The target is a helix-turn-helix protein, and the binder is a helical miniprotein of 65 residues.

Target sequence: MLRCVFIKLREVHIDTDSMLRYDYKEFSAALGKRVKLMRKERGLTLRALVVQHGFHLTQIQRIEKGDGVSVPTLLRIAEVFQIPVEKLIAGLGLVEGGGSRSKSSKK

Starting binder sequence: MEMIKRNIRRATRRAVETGTKAAERAFDALMDEVFGELTDEKEFEEIFAVFVEGIRLIYEAKANQ

Predicted complex (target, then binder):
């Protein structure tokens, strides 16, 4: 249960170009596709994830289907892939038209 | 789908009986192919049971080598 004690926190600093917005459904869907892609690129089988890395098939299916993942499981995936977790989740879930830093789509 | 379950069981048996890496890779490839095609929760339940059984049998066969 969230206590609502903030007066207008989102309006303390009005700078529309710097406002990041995320969509959880978009994040989860994109993460699932990326996990499947990275797993296949590394030749990691579903069986290896179960036997050698201790995942349940249901966990893998949920993640790759786009149903989301807990933070502990996300970290375990990053360890299996041997990449920093920030690389695993880079750019996921951002709403288009938000404050993009890398490549301005405004010309 | 009974054909898919039959194919999974056949791939399992080949991996168990031969003990070869090629047969294990064939099982893993079939698993990936079928896993990616599942869209319905009912299909998941039945197919997952067959895959889990296959994984167990292959593991047990390797432990007995």
């Amino acid at each position: 249960m969230l206590r609502c004690v903030f007066i207008k926190l989102r309006e303390v600093h009005i700078d529309t170009d710097s406002m990041l917005r995320y969509d959880y459904k978009e994040f989860s869907a994109a993460l699932g596709k990326r996990v499947k892609l990275m797993r296949k690129e590394r030749g990691l089988t579903l069986r290896a994830l179960v036997v050698q890395h201790g995942f349940h098939l249901t966990q893998i299916q949920r993640i790759e289907k786009g149903d989301g993942v807990s933070v502990p499981t996300l970290l375990r995936i990053a360890e299996v892939f041997q990449i920093p977790v920030e690389k695993l989740i880079a750019g996921l879930g951002l709403v288009e038209g938000g404050g993009s830093r890398s490549k301005s789509s405004k010309k | 789908m009974e054909m898919i379950k039959r194919n999974i069981r056949r791939a399992t048996r080949r991996a168990v009986e031969t003990g070869t890496k090629a047969a294990e890779r064939a099982f893993d490839a079939l698993m990936d192919e079928v896993f990616g095609e599942l869209t319905d929760e009912k299909e998941f339940e039945e197919i997952f049971a067959v895959f889990v059984e296959g994984i167990r049998l292959i593991y047990e066969a390797k432990a007995n080598q």

The site on the target is mostly helical. It combines positively charged K36, R39, K40, R47, R62 and K65 with hydrophobic L46, V50, V51 and L57 and polar T58 and Q61, while loops supply T45 and H56. All structures and binding changes here are computed by a model that rates each variant's interface; none is measured. Each candidate is built on and compared with the working design, the best so far.

## Candidate 1: F35→M

In the binder's second helix, F35 rests against target L46, I60 and Q61. With methionine, predicted affinity is much lower. The model cannot place the binder reliably; losing the broad aromatic surface may be costly in this sequence context.

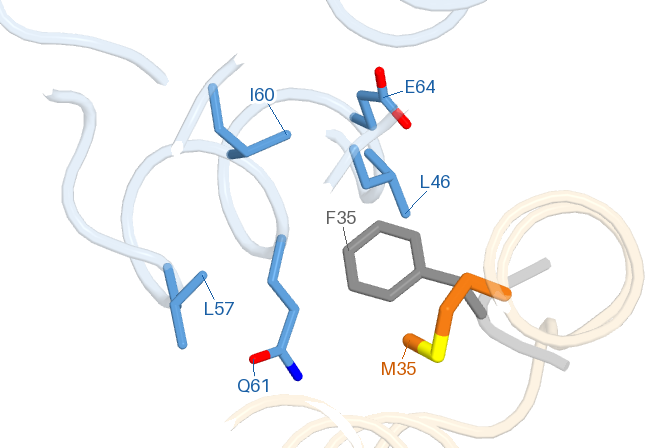
F35→M near target L46, I60 and Q61, with the old side chain gray, the new one orange and target residues blue. Throughout, dashed lines are the polar contacts of just the one model drawn; some don't hold up in repeat predictions, and the text doesn't count them.

## Candidate 2: D32→N

Binder D32, also in the second helix, forms a salt bridge with target R39. Asparagine lowers predicted affinity and leaves the pose uncertain. It has nearly the same shape but is neutral, so the charge probably matters.

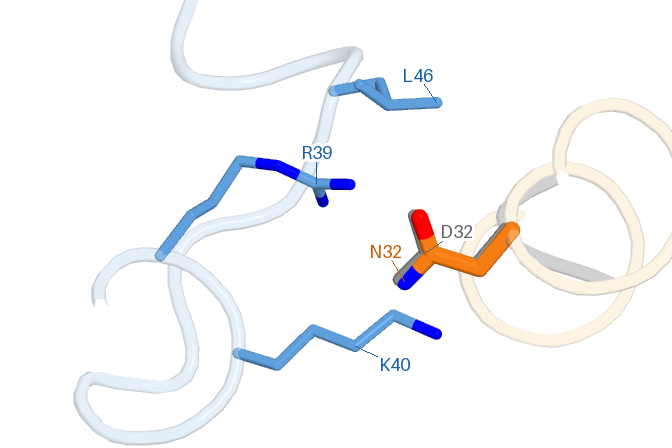
D32→N, overlaid on the earlier pose, near target R39 and K40.

## Candidate 3: D32→E + G36→I

Binder D32 pairs with target R39, while G36, a turn along, only grazes target K36. Predicted affinity is far lower, and no dependable pose emerges. The longer acid or the bulky isoleucine could disturb the fit, but their effects cannot be separated.

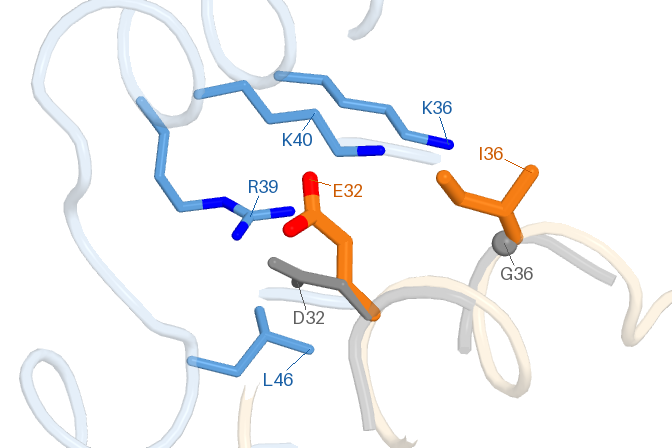
D32→E + G36→I, overlaid on the earlier pose, near target K36 and R39.

## Candidate 4: D28→Q

In the second helix, binder D28 lies against target T45 and R47, forming a salt bridge with the arginine. Predicted affinity is lower with glutamine. The binder's placement becomes unclear, plausibly because a longer, neutral side chain cannot reproduce that pairing.

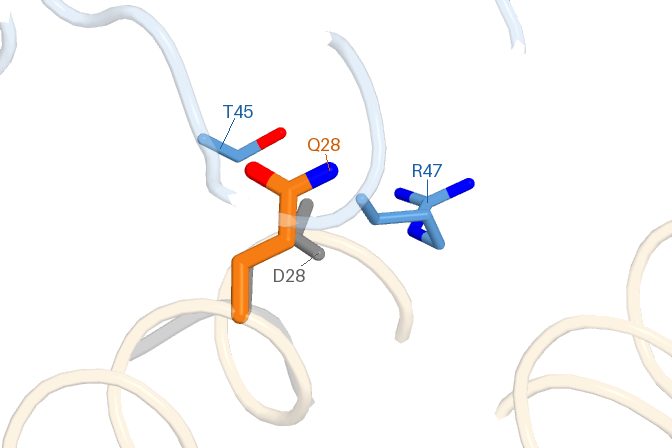
D28→Q, overlaid on the earlier pose, near target T45 and R47.

## Candidate 5: D28→Q + I55→Y

Binder D28 and third-helix I55 both touch target R47. Replacing them together gives much lower predicted affinity and no reliable pose. The drop exceeds that for D28→Q alone, suggesting that the large tyrosine adds a penalty.

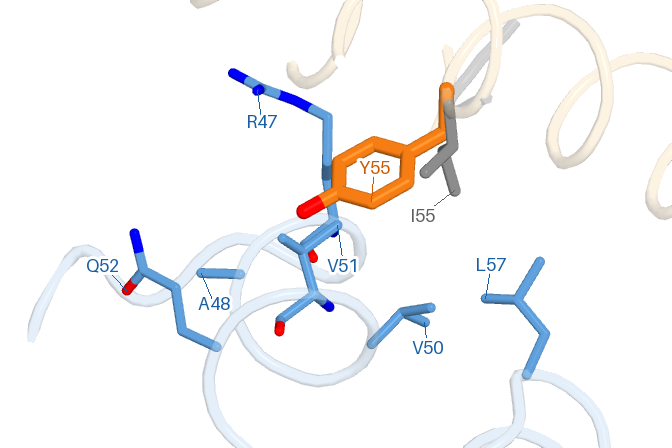
I55→Y, overlaid on the earlier pose, near target R47, V50 and V51.

## Candidate 6: Y59→E

Binder Y59, in the third helix, leans on target V51. With glutamate, predicted affinity is much higher. E59 still touches V51 and adds a salt bridge to target R47, the likely source of the gain. This becomes the working design.

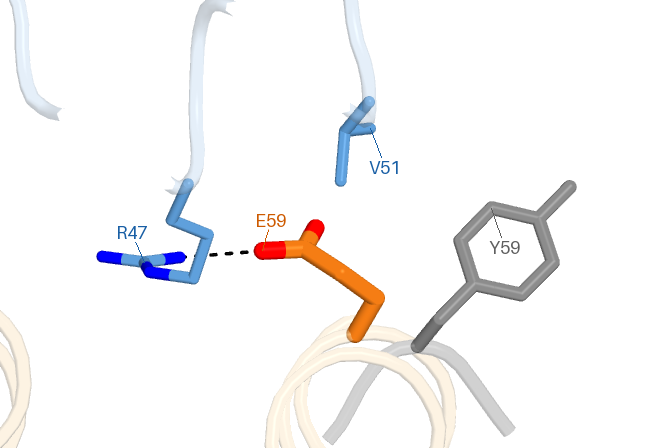
Y59→E beside target R47 and V51.

## Candidate 7: E59→R

This replacement reverses the charge of binder E59, which contacts target R47 and V51. Predicted affinity falls sharply. The new arginine finds no stable partner, consistent with repulsion from R47.

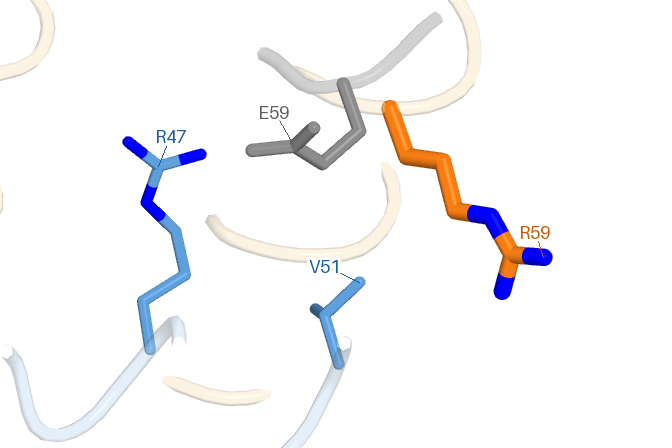
E59→R beside target R47 and V51.

## Candidate 8: F35→D + K62→R

Binder F35 now touches target L46, L57, I60 and Q61, and binder K62 sits near the similarly charged target R47. The result is far lower predicted affinity. D35 retains only Q61 and approaches negative target E64, while binder R62 remains near R47. Lost packing and repulsion may outweigh a new salt bridge from binder E41 to target R62, though neither replacement is isolated.

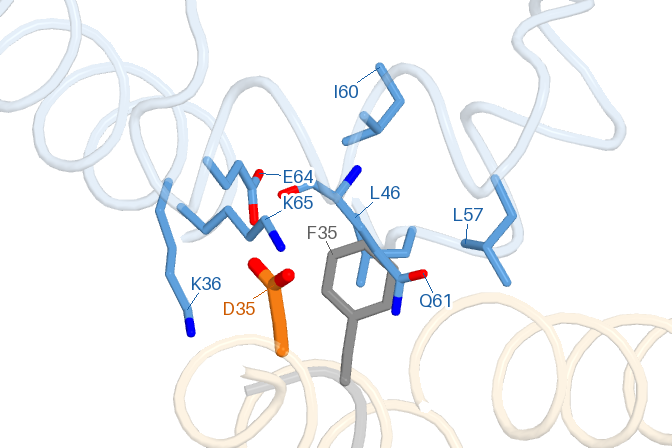
F35→D among target L46, L57, Q61 and E64.

## Candidate 9: F35→Y + E59→V

Binder F35 covers the patch around target L46, and E59 pairs with target R47. Predicted affinity is much lower, with the pose unresolved. Valine cannot form a salt bridge, and tyrosine brings a hydroxyl to a largely nonpolar patch; either could contribute.

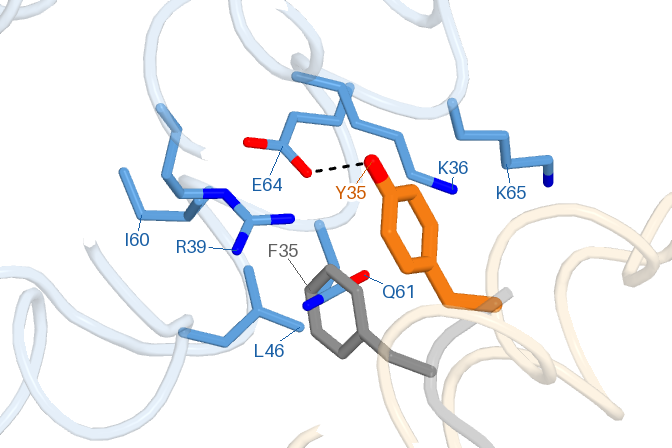
F35→Y among target L46, I60 and Q61.

## Candidate 10: D28→E + T39→K

Binder D28 contacts target T45 and R47, while T39, in a binder loop, just brushes target K65. Predicted affinity drops steeply, and the model settles on no clear arrangement. The longer acid may fit poorly, or the lysine may repel K65.

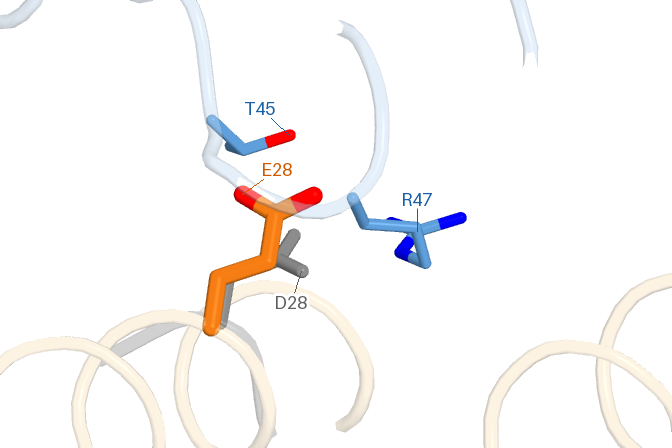
D28→E, overlaid on the earlier pose, near target T45 and R47.

## Candidate 11: D28→E + E59→D

Two binder acids that pair with target R47 trade lengths. Predicted affinity is far lower, without a trustworthy pose. Because charge is unchanged, the position of the acidic groups probably matters.

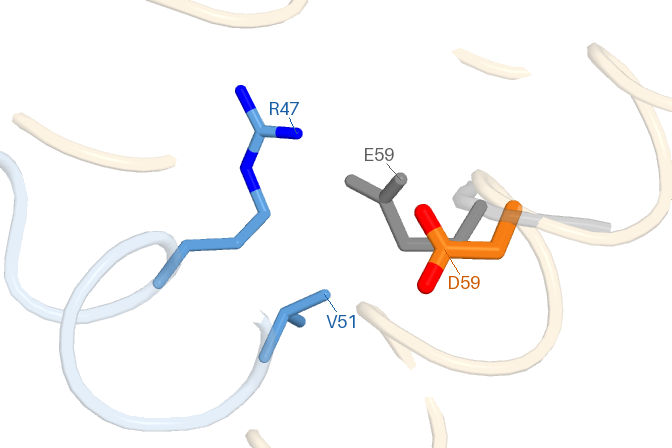
E59→D, overlaid on the earlier pose, near target R47 and V51.

## Candidate 12: D28→E

Here binder D28, next to target T45 and R47, is lengthened alone. That is enough for much lower predicted affinity and an uncertain pose. One extra methylene may misplace the acid, which could also account for the previous two outcomes.

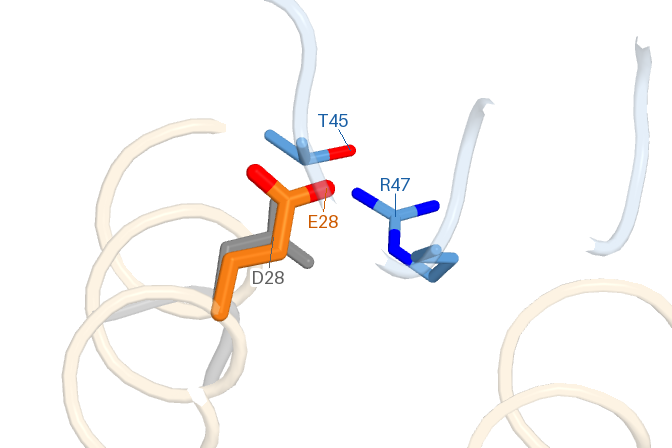
D28→E, overlaid on the earlier pose, beside target T45 and R47.

## Candidate 13: D28→T

Compact, neutral threonine replaces the binder acid that meets target T45 and R47. Again predicted affinity is much lower, and placement is unreliable. Small size apparently does not suffice without the charge, and threonine's branching is also less suited to a helix.

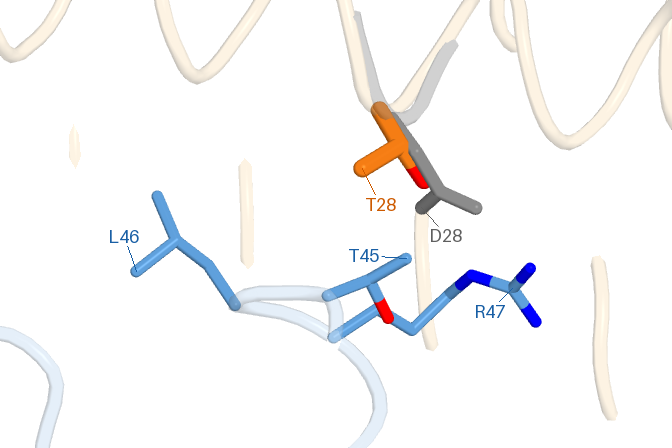
D28→T, overlaid on the earlier pose, near target T45, L46 and R47.

## Candidate 14: I55→Y

Binder I55 nestles against target R47 and V50. Tyrosine makes predicted affinity far lower. No convincing pose results, but the ring may be too bulky for this space, as candidate 5 also suggests.

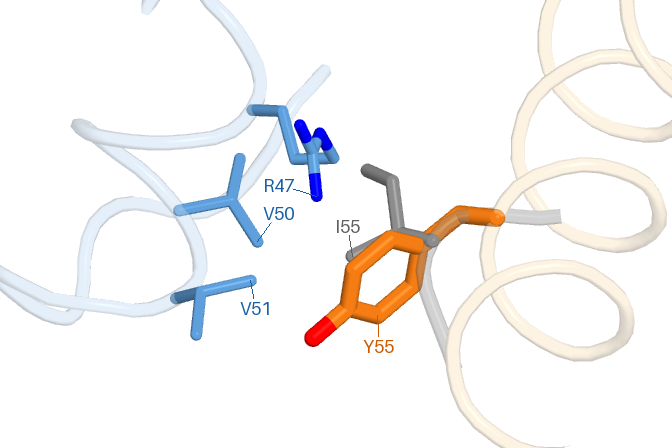
I55→Y beside target R47, V50 and V51.

## Candidate 15: F35→M + F44→M

Binder F35 touches target L46, L57, I60 and Q61, while third-helix F44 touches L57 and Q61. Predicted affinity is higher, and both methionines enter the working design. M35 contacts L46 and Q61, M44 contacts Q61, and binder D32 now reaches L46.

Flexible side chains may let the helices settle more comfortably. Yet F35→M alone does poorly in candidate 1, which lacks both M44 and E59. Its effect may depend on context, and neither methionine can take sole credit.

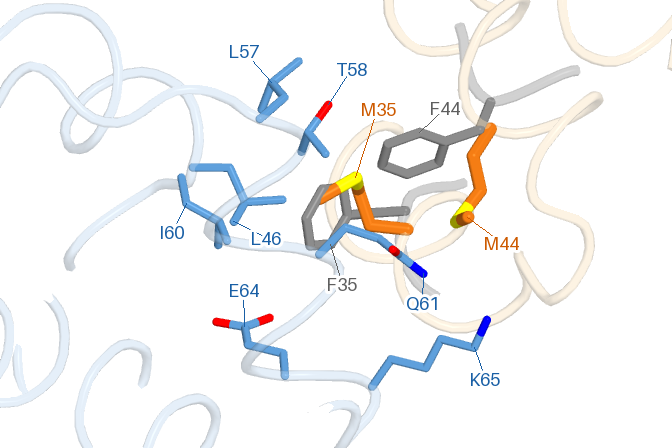
F35→M + F44→M among target L46, L57 and Q61.

## Candidate 16: E59→W

Binder E59 pairs with target R47 and touches V51. Predicted affinity is lower with tryptophan. W59 keeps the V51 contact and binder M35 gains target I60, but this packing apparently cannot make up for the salt bridge.

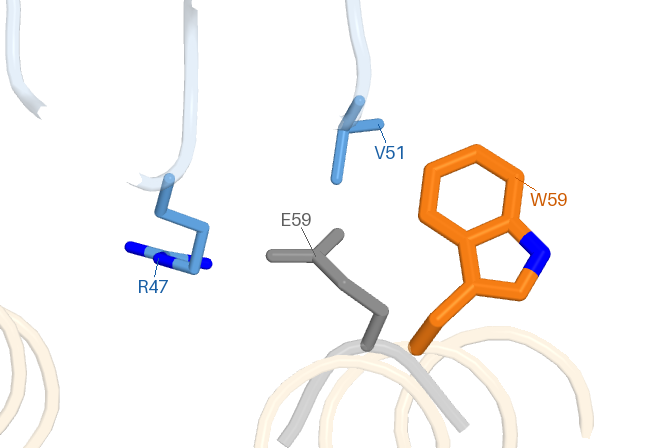
E59→W beside target R47 and V51.

## Candidate 17: F48→V

Binder F48, in the third helix, spans target L57, T58 and Q61. Valine gives higher predicted affinity and joins the working design. V48 touches only L57, but binder M31 gains target R47, M44 gains target T58 and F51 gains target L57, while binder D32 loses target L46. The smaller side chain probably lets its neighbours approach the target.

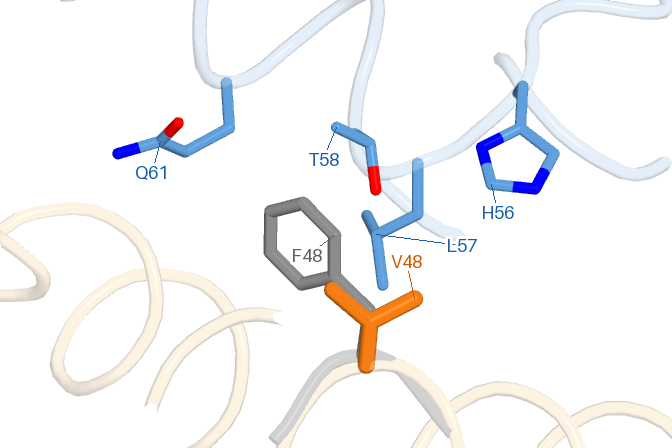
F48→V near target H56, L57, T58 and Q61.

## Candidate 18: D28→E

In the updated working design, D28 still meets target T45 and R47. Glutamate leaves predicted affinity much lower. E28 keeps both contacts, including the salt bridge, so the contacts do not explain the loss.

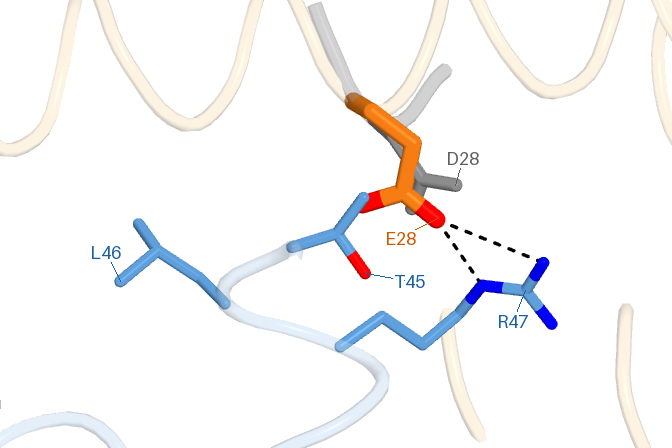
D28→E near target T45, L46 and R47.

## Candidate 19: I55→W

Binder I55 sits against target R47 and V50. With tryptophan, predicted affinity is far lower. W55 keeps both and reaches target L57, but binder F27 and D28 lose their packing against R47, and binder F51 loses L57. The large ring seems to gain contact at its neighbours' expense.

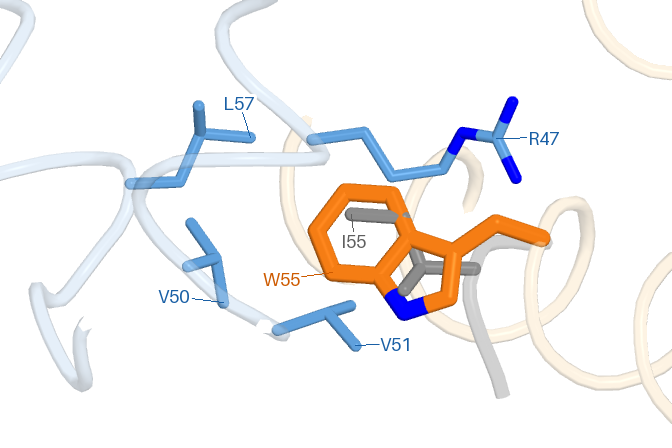
I55→W among target R47, V50, V51 and L57.

## The resulting design

Candidate 17 is the best overall. It carries F35→M + F44→M + F48→V + Y59→E, and its predicted affinity is much higher than the starting binder's, with a confidently modelled interface.

Final binder sequence: MEMIKRNIRRATRRAVETGTKAAERAFDALMDEVMGELTDEKEMEEIVAVFVEGIRLIEEAKANQ

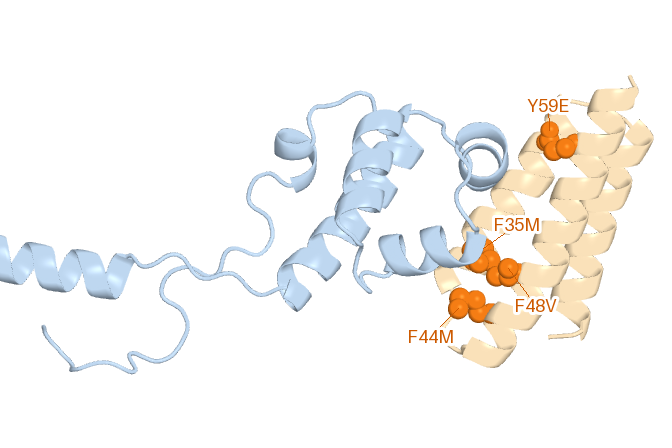
The final complex, with the target pale blue, the binder pale orange and side chains that differ from the start as orange spheres.

## What this target wants

The predictions favor acids facing the target's basic residues. Binder E24, D28 and E59 surround target R47, D32 pairs with target R39 and K40, and E41 pairs with target R62. Among the residues tried, aspartate is preferred at 28 and 32, and glutamate at 59.

They also favor moderately sized hydrophobic side chains: methionines together at binder 35 and 44 around target Q61, valine at 48 against target L57, and isoleucine at 55 against target R47 and V50. Binder F27, M31 and F51 add packing, and L38 makes a backbone hydrogen bond to target Q61, though these positions are never varied.

For higher predicted affinity, avoid neutralizing binder D28 or D32, lengthening D28, removing or reversing the charge at 59, and placing a large aromatic ring at 55.